# Side-chain replacements in a nanobody against cellular retinoic acid-binding protein 1

Target, cellular retinoic acid-binding protein 1: MERKIPDFAGTWEMKSSENFEELLKKLGVNVMLRMIAVKAASKPLVEITQDGETLSIKTSTTVRTTHINFTVGQEFNEATVDGRPCTSFPRWETDSKISCEQTLQKGEGPKTSWTREITNDGKLILTMGADDVICTRVYERQ

Starting nanobody, numbered sequentially along the chain: QVQLQESGGGLVQAGGSLRLSCAASGSTYSIYGAGWYRQAPGKQREFVAISLGASTKYAGSVKGRFTISRDNAKNTVYLQMNSLEPEDTAVYYCNVYQGGQEYWGQGTQVTVSA

In silico complex, binder last:
Amino acid sequence: MERKIPDFAGTWEMKSSENFEELLKKLGVNVMLRMIAVKAASKPLVEITQDGETLSIKTSTTVRTTHINFTVGQEFNEATVDGRPCTSFPRWETDSKISCEQTLQKGEGPKTSWTREITNDGKLILTMGADDVICTRVYERQ
Amino acid sequence: QVQLQESGGGLVQAGGSLRLSCAASGSTYSIYGAGWYRQAPGKQREFVAISLGASTKYAGSVKGRFTISRDNAKNTVYLQMNSLEPEDTAVYYCNVYQGGQEYWGQGTQVTVSA
């Protein structure tokens, strides 16, 4: 059985975002910081390069630039959306969707996770979770 | 346990300058976001400046005179205060979000004399 590898590569522009402030509030980010973060989230740019199941994802906003590199099925280190170092384990949930559980390297906090999925119409869907709060972002290729 | 050490306050004549520092210790996390607030006698604590990544925001009363900055390698936040006025007299508090928690400094007194 051969795995179909969806094409995540490209430069992606966010077209919608739901619940980002609620996600940050669940994580404990104060109101002043949430106001800045939400404004910056209106124009994130995502650049993905891909070699098979290995992805390099750079996300750029005015408040944060992140760059993660991982191979699906292998743990890697990153930070939660509010900057807590974590160990992430990405795996294929479906043929087109990567799900990732995060474990804090130190301390306690809400259980965090993310998913990245390519839809049939070629959109990129990012979800970010903190316990029962889910933020959903939709991106289109430039 | 994270501790914030504020310094740089004091007495200064109107028109003068001060630089406040706030060093975070006791954590291996980098500062996620940071800000400065102040409280004058008999008044509520008010927002002064806040920094998240490259983005900053200032209270209107200090815009153009105060600059927030930070050195993430030293886990330190700064407030450069120029063109000080007697109305800037207050206890200044730093506020840091780091490692999923919010921390407040003990405050440092700034007194601007006429």

All structures and binding effects here are computed predictions, and none has been tested by experiment.

## Y32L/S55Y

In the Y32L/S55Y mutant, the predicted interaction is greatly weakened relative to the starting design, which remains the parent. There, binder Y32 in CDR1 rests against target D82, and binder S55 in CDR2 hydrogen-bonds to target T62. The mutant cannot be placed reliably on the target, and either replacement could be responsible.

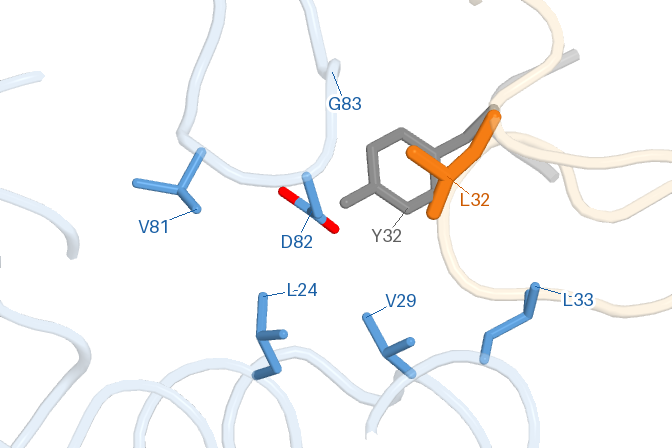
Y32L near target V29, L33 and D82, with the old side chain gray, the new one orange and target residues blue. Here and below, any dashes link polar atoms that lie close in one sampled model; only those that persist from model to model count as bonds in the text.

## Y97G

The Y97G mutant is predicted to bind far less tightly than the parent and is dropped. Binder Y97 in CDR3 lies against target G28, V29, L33 and D82, hydrogen-bonding to D82 and the backbone of L27. Glycine removes both ring and hydroxyl, which probably explains why no dependable binding mode emerges.

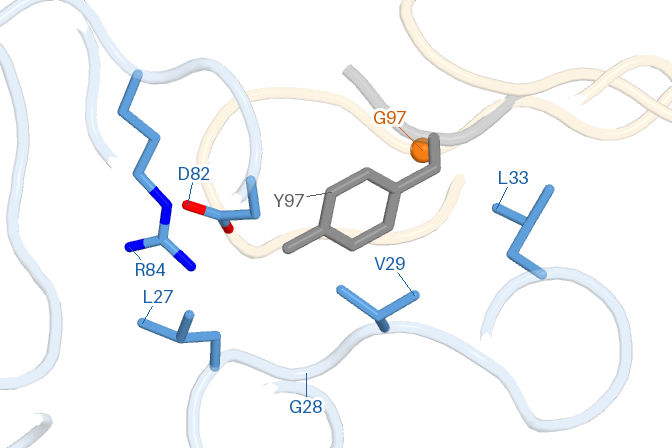
Y97G overlaid on the parent's pose, near target L27, V29, L33 and D82.

## Y97V

Y97V, at the same CDR3 position, sharply weakens predicted binding and is discarded. The binder's placement is again uncertain. Valine is hydrophobic but short and has no hydroxyl, so nonpolar character alone seems insufficient here.

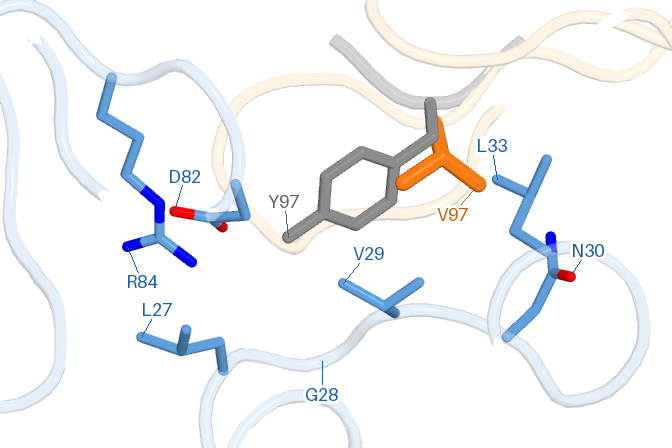
Y97V overlaid on the parent's pose, near target G28, V29, L33 and D82.

## Y32Q

Introduced into the parent, Y32Q produces a large predicted loss in binding and is not kept. A flexible amide replaces the ring that meets target D82, and no convincing complex results. This suggests that a polar group cannot substitute for the ring's broad surface.

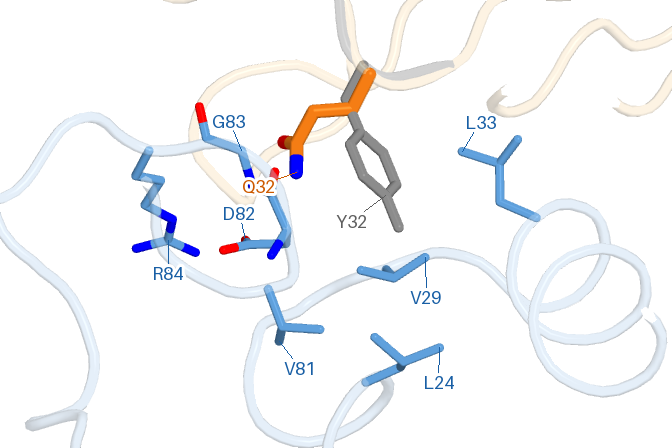
Y32Q overlaid on the parent's pose, near target V29, L33 and D82.

## Y32W

With Y32W included, the binder is expected to outbind the parent, and this mutant becomes the new parent. Tryptophan keeps the contact with target D82 and also reaches the nonpolar V29 and L33. That extra packing plausibly outweighs the loss of binder S55's hydrogen bond to target T62. Together with the leucine and glutamine mutants, it points to a preference for a large aromatic side chain.

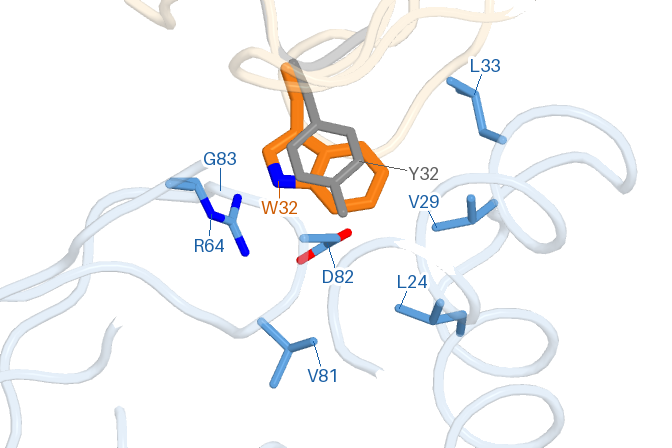
Y32W beside target V29, L33 and D82.

## E102D

As for E102D, the binder ends up with better predicted binding, and the replacement is carried forward. At this CDR3 position, both glutamate and aspartate lean on target N30 and hydrogen-bond to it, while binder Y97 loses its bond to the target L27 backbone. The contacts do not explain the gain, though the shorter aspartate may give up less flexibility on binding.

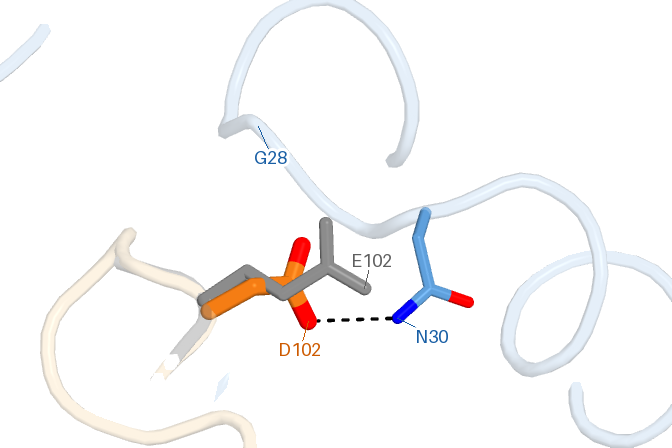
E102D beside target G28 and N30.

## T28R/T56S

In the T28R/T56S mutant, the predicted interaction is about the same, so the parent stays. Binder T28 in CDR1 hydrogen-bonds to target K106, whereas arginine, which shares lysine's positive charge, only grazes it. In CDR2, binder T56 brushes target I36, and serine makes no lasting contact. Both positions appear peripheral, unless their effects cancel.

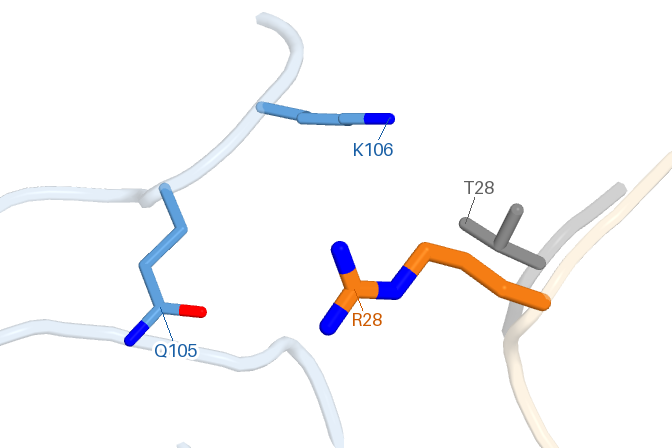
T28R near target Q105 and K106.

## S51V/S55A

The S51V/S55A mutant is predicted to bind more tightly and becomes the parent. Both replacements lie in CDR2. Binder position 51 only skims target L33, before and after. Binder S55 in the parent packs against target I36 and V63; alanine keeps the I36 contact, and neighboring binder A54 gains a backbone-to-backbone hydrogen bond with V63. The loop may be seated better, but neither replacement can be credited alone.

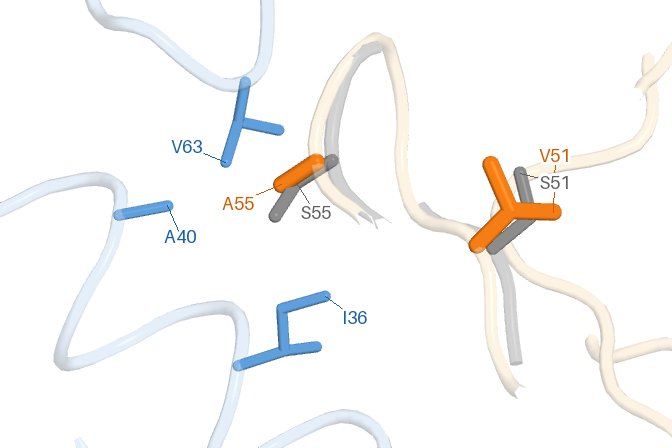
S55A and S51V, with target I36, A40 and V63.

## I50W/G100D

I50W/G100D, spanning CDR2 and CDR3, greatly weakens predicted binding and is set aside. In the parent, binder I50 sits against target M32 and I36, and binder G100 lightly touches target L27, G28, D82 and R84. The mutant has no trustworthy pose. Tryptophan may crowd the target helix, or aspartate may be too large or repel target D82.

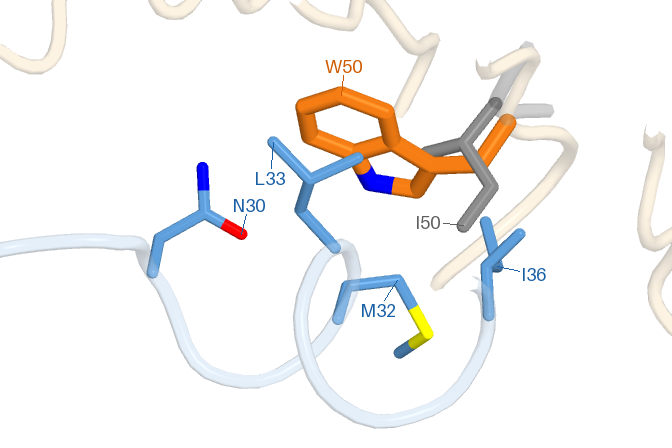
I50W near target M32, L33 and I36.

## G33V/G53I

Introduced together, G33V and G53I produce a large predicted loss in binding, and the parent is retained. Binder G33 in CDR1 just reaches target L33, and binder G53 in CDR2 just reaches target V63. With branched side chains at both sites, no reliable complex emerges. Either glycine may allow a close approach or a backbone shape that bulkier residues disfavor.

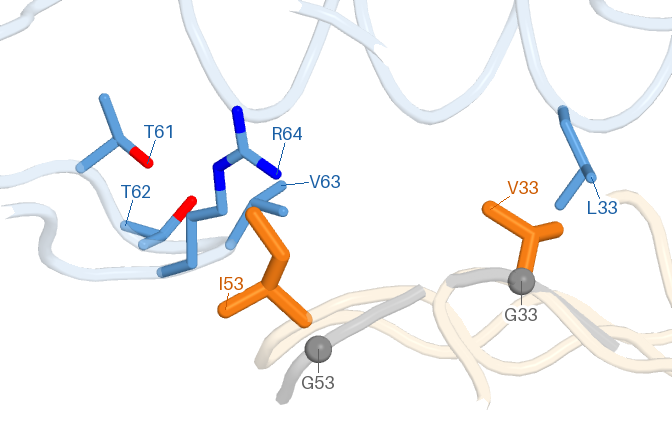
G53I and G33V overlaid on the parent's pose, with target L33, T62 and V63.

## L52F/Y97V

With L52F/Y97V included, the binder is expected to fall far short of the parent, and the pair is dropped. Binder L52 in CDR2 nestles against target I36, A37 and V63, while binder Y97 packs around target V29 and bonds to D82. The mutant's position on the target is unresolved. Y97V alone was similarly damaging in the starting design, so little can be concluded about phenylalanine.

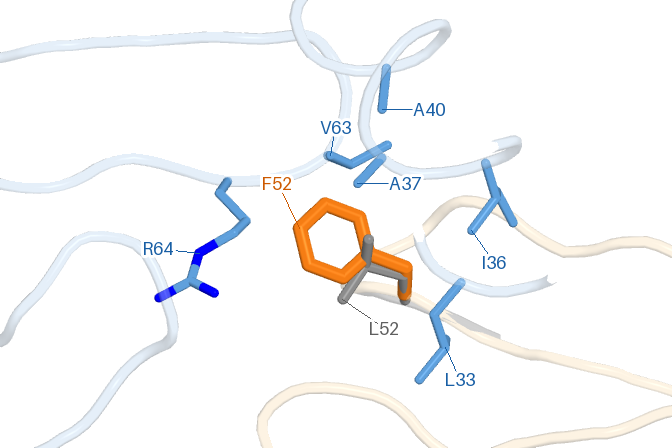
L52F near target I36, A37 and V63.

## S30E

As for S30E, predicted binding ends up about where it was, and the parent is unchanged. Neither serine nor glutamate at this CDR1 position keeps steady contact with the target, so the added charge presumably finds no partner.

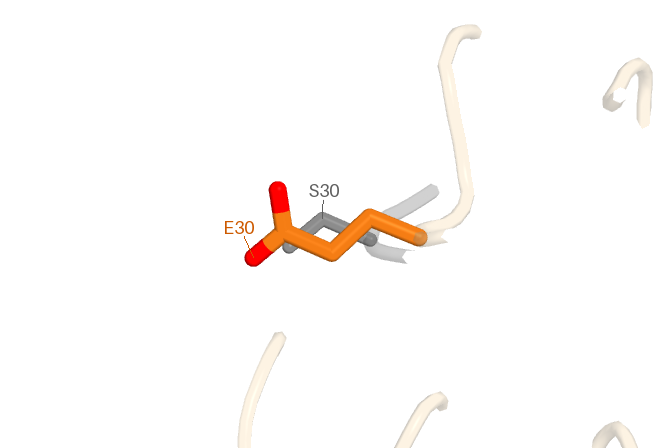
S30E, with no target residue close enough to be drawn.

## L52W

In the L52W mutant, the predicted interaction is weakened, and leucine stays. Tryptophan keeps target I36 and A37 but leaves V63, extending to V29, L33 and D82. Meanwhile binder W32 loses its packing on V29 and D82. The two indole rings seem to compete for one patch, so the new contacts come at a neighbor's expense.

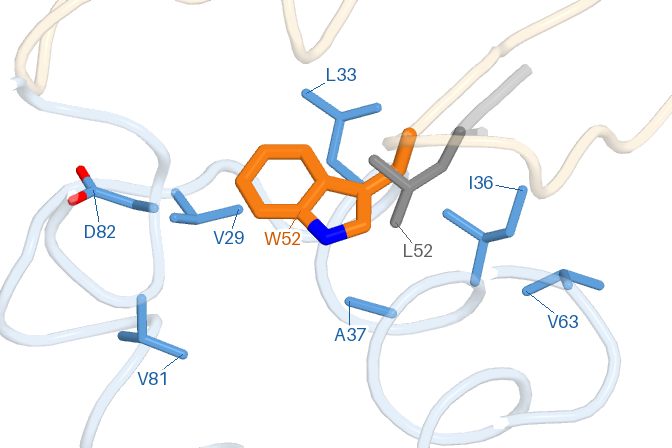
L52W among target V29, L33, I36, A37, V63 and D82.

## T28I/A55S

The T28I/A55S mutant is predicted to bind more tightly and takes over as parent. Binder position 28 goes from grazing target K106 to having no stable contact. The restored binder S55 still meets target I36, and now hydrogen-bonds to both the side chain and backbone of T62.

Elsewhere, binder S30 gains packing on target P85 and a hydrogen bond to the G83 backbone, and binder I50 shifts from target I36 to L33. The new polar contacts may help, but the replacements are not tested separately. Since removing S55 also accompanied an earlier gain, its value may depend on context.

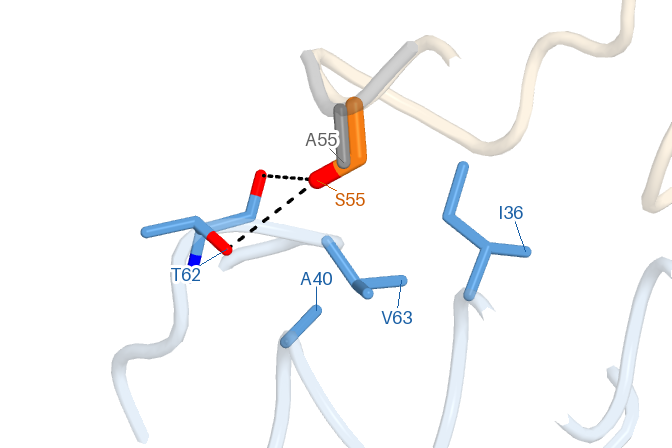
A55S beside target I36, T62 and V63.

## Y29N/Y97W

Y29N/Y97W, in CDR1 and CDR3, strongly weakens predicted binding and is not adopted. Binder Y29 lies against target P85 and K106, whereas asparagine only brushes P85, and binder S30 also loses its P85 packing. Binder W97 still covers target G28, V29 and L33 but lacks tyrosine's packing and hydrogen bond with D82. New contacts, from binder W32 to target L33 and binder S55 to target V63, apparently cannot compensate. Either replacement could account for the loss.

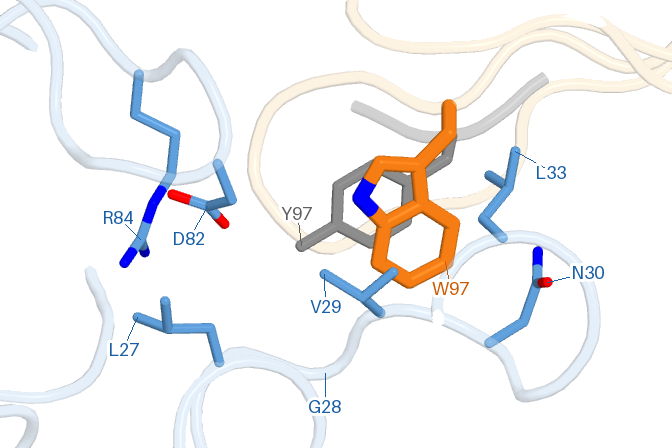
Y97W near target G28, V29, L33 and D82.

## L52H

Introduced into the parent, L52H produces a predicted loss in binding and is not retained. Histidine keeps target I36 and A37 but, like tryptophan, misses V63. Binder I50 regains target I36, while binder Y29 loses target K106 and binder S30 loses target G83 and P85. A flat, polar ring probably fits this nonpolar site less well than leucine does.

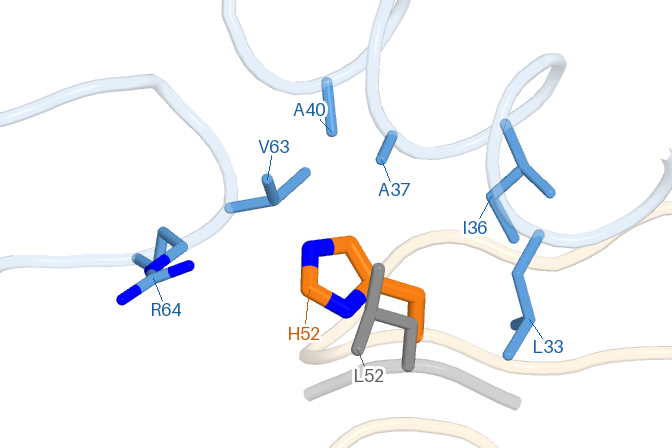
L52H near target I36, A37 and V63.

## The resulting design

The best design overall is the last parent, carrying T28I/Y32W/S51V/E102D, with position 55 back to its original serine. It is predicted to bind far better than the starting nanobody, and its interface is modeled with confidence.

Final nanobody: QVQLQESGGGLVQAGGSLRLSCAASGSIYSIWGAGWYRQAPGKQREFVAIVLGASTKYAGSVKGRFTISRDNAKNTVYLQMNSLEPEDTAVYYCNVYQGGQDYWGQGTQVTVSA

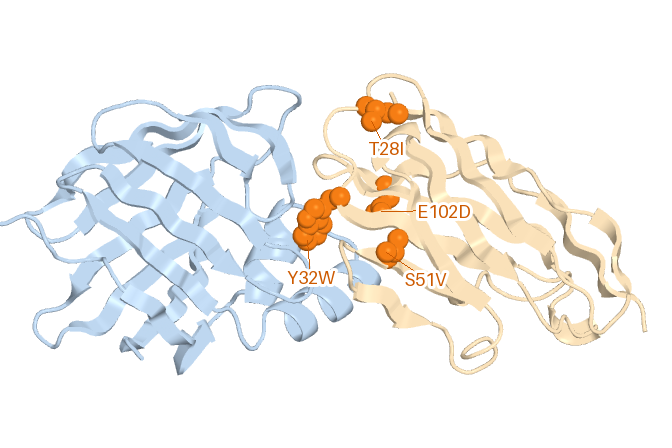
The whole final complex, with the target pale blue, the binder pale orange and side chains that differ from the start as orange spheres.

## What this target wants from a binder

The predictions favor aromatic side chains against target V29 and D82. Tryptophan is the best residue tried at binder position 32. Tyrosine is favored at 97, probably because it combines ring packing with a hydrogen bond to D82.

The target's helical M32, L33, I36 and A37 form a nonpolar surface. Binder F47, I50 and K57 cover M32, with I50 also reaching L33. Position 52 appears to want a medium-sized aliphatic side chain such as leucine, which bridges I36 and A37 to V63.

Around this core, the models favor a short acid at binder position 102 for target N30. With less certain individual benefit, binder S55 bonds to target T62, binder S30 bonds to the target G83 backbone, and binder Y29 covers target P85 and K106. Binder positions 28 and 56 look tolerant.

The predictions argue against smaller, nonaromatic residues at binder positions 32 and 97, and against tryptophan or histidine at 52. Enlarging binder I50 or the glycines at 33, 53 and 100 also looks risky, although that evidence comes only from paired replacements.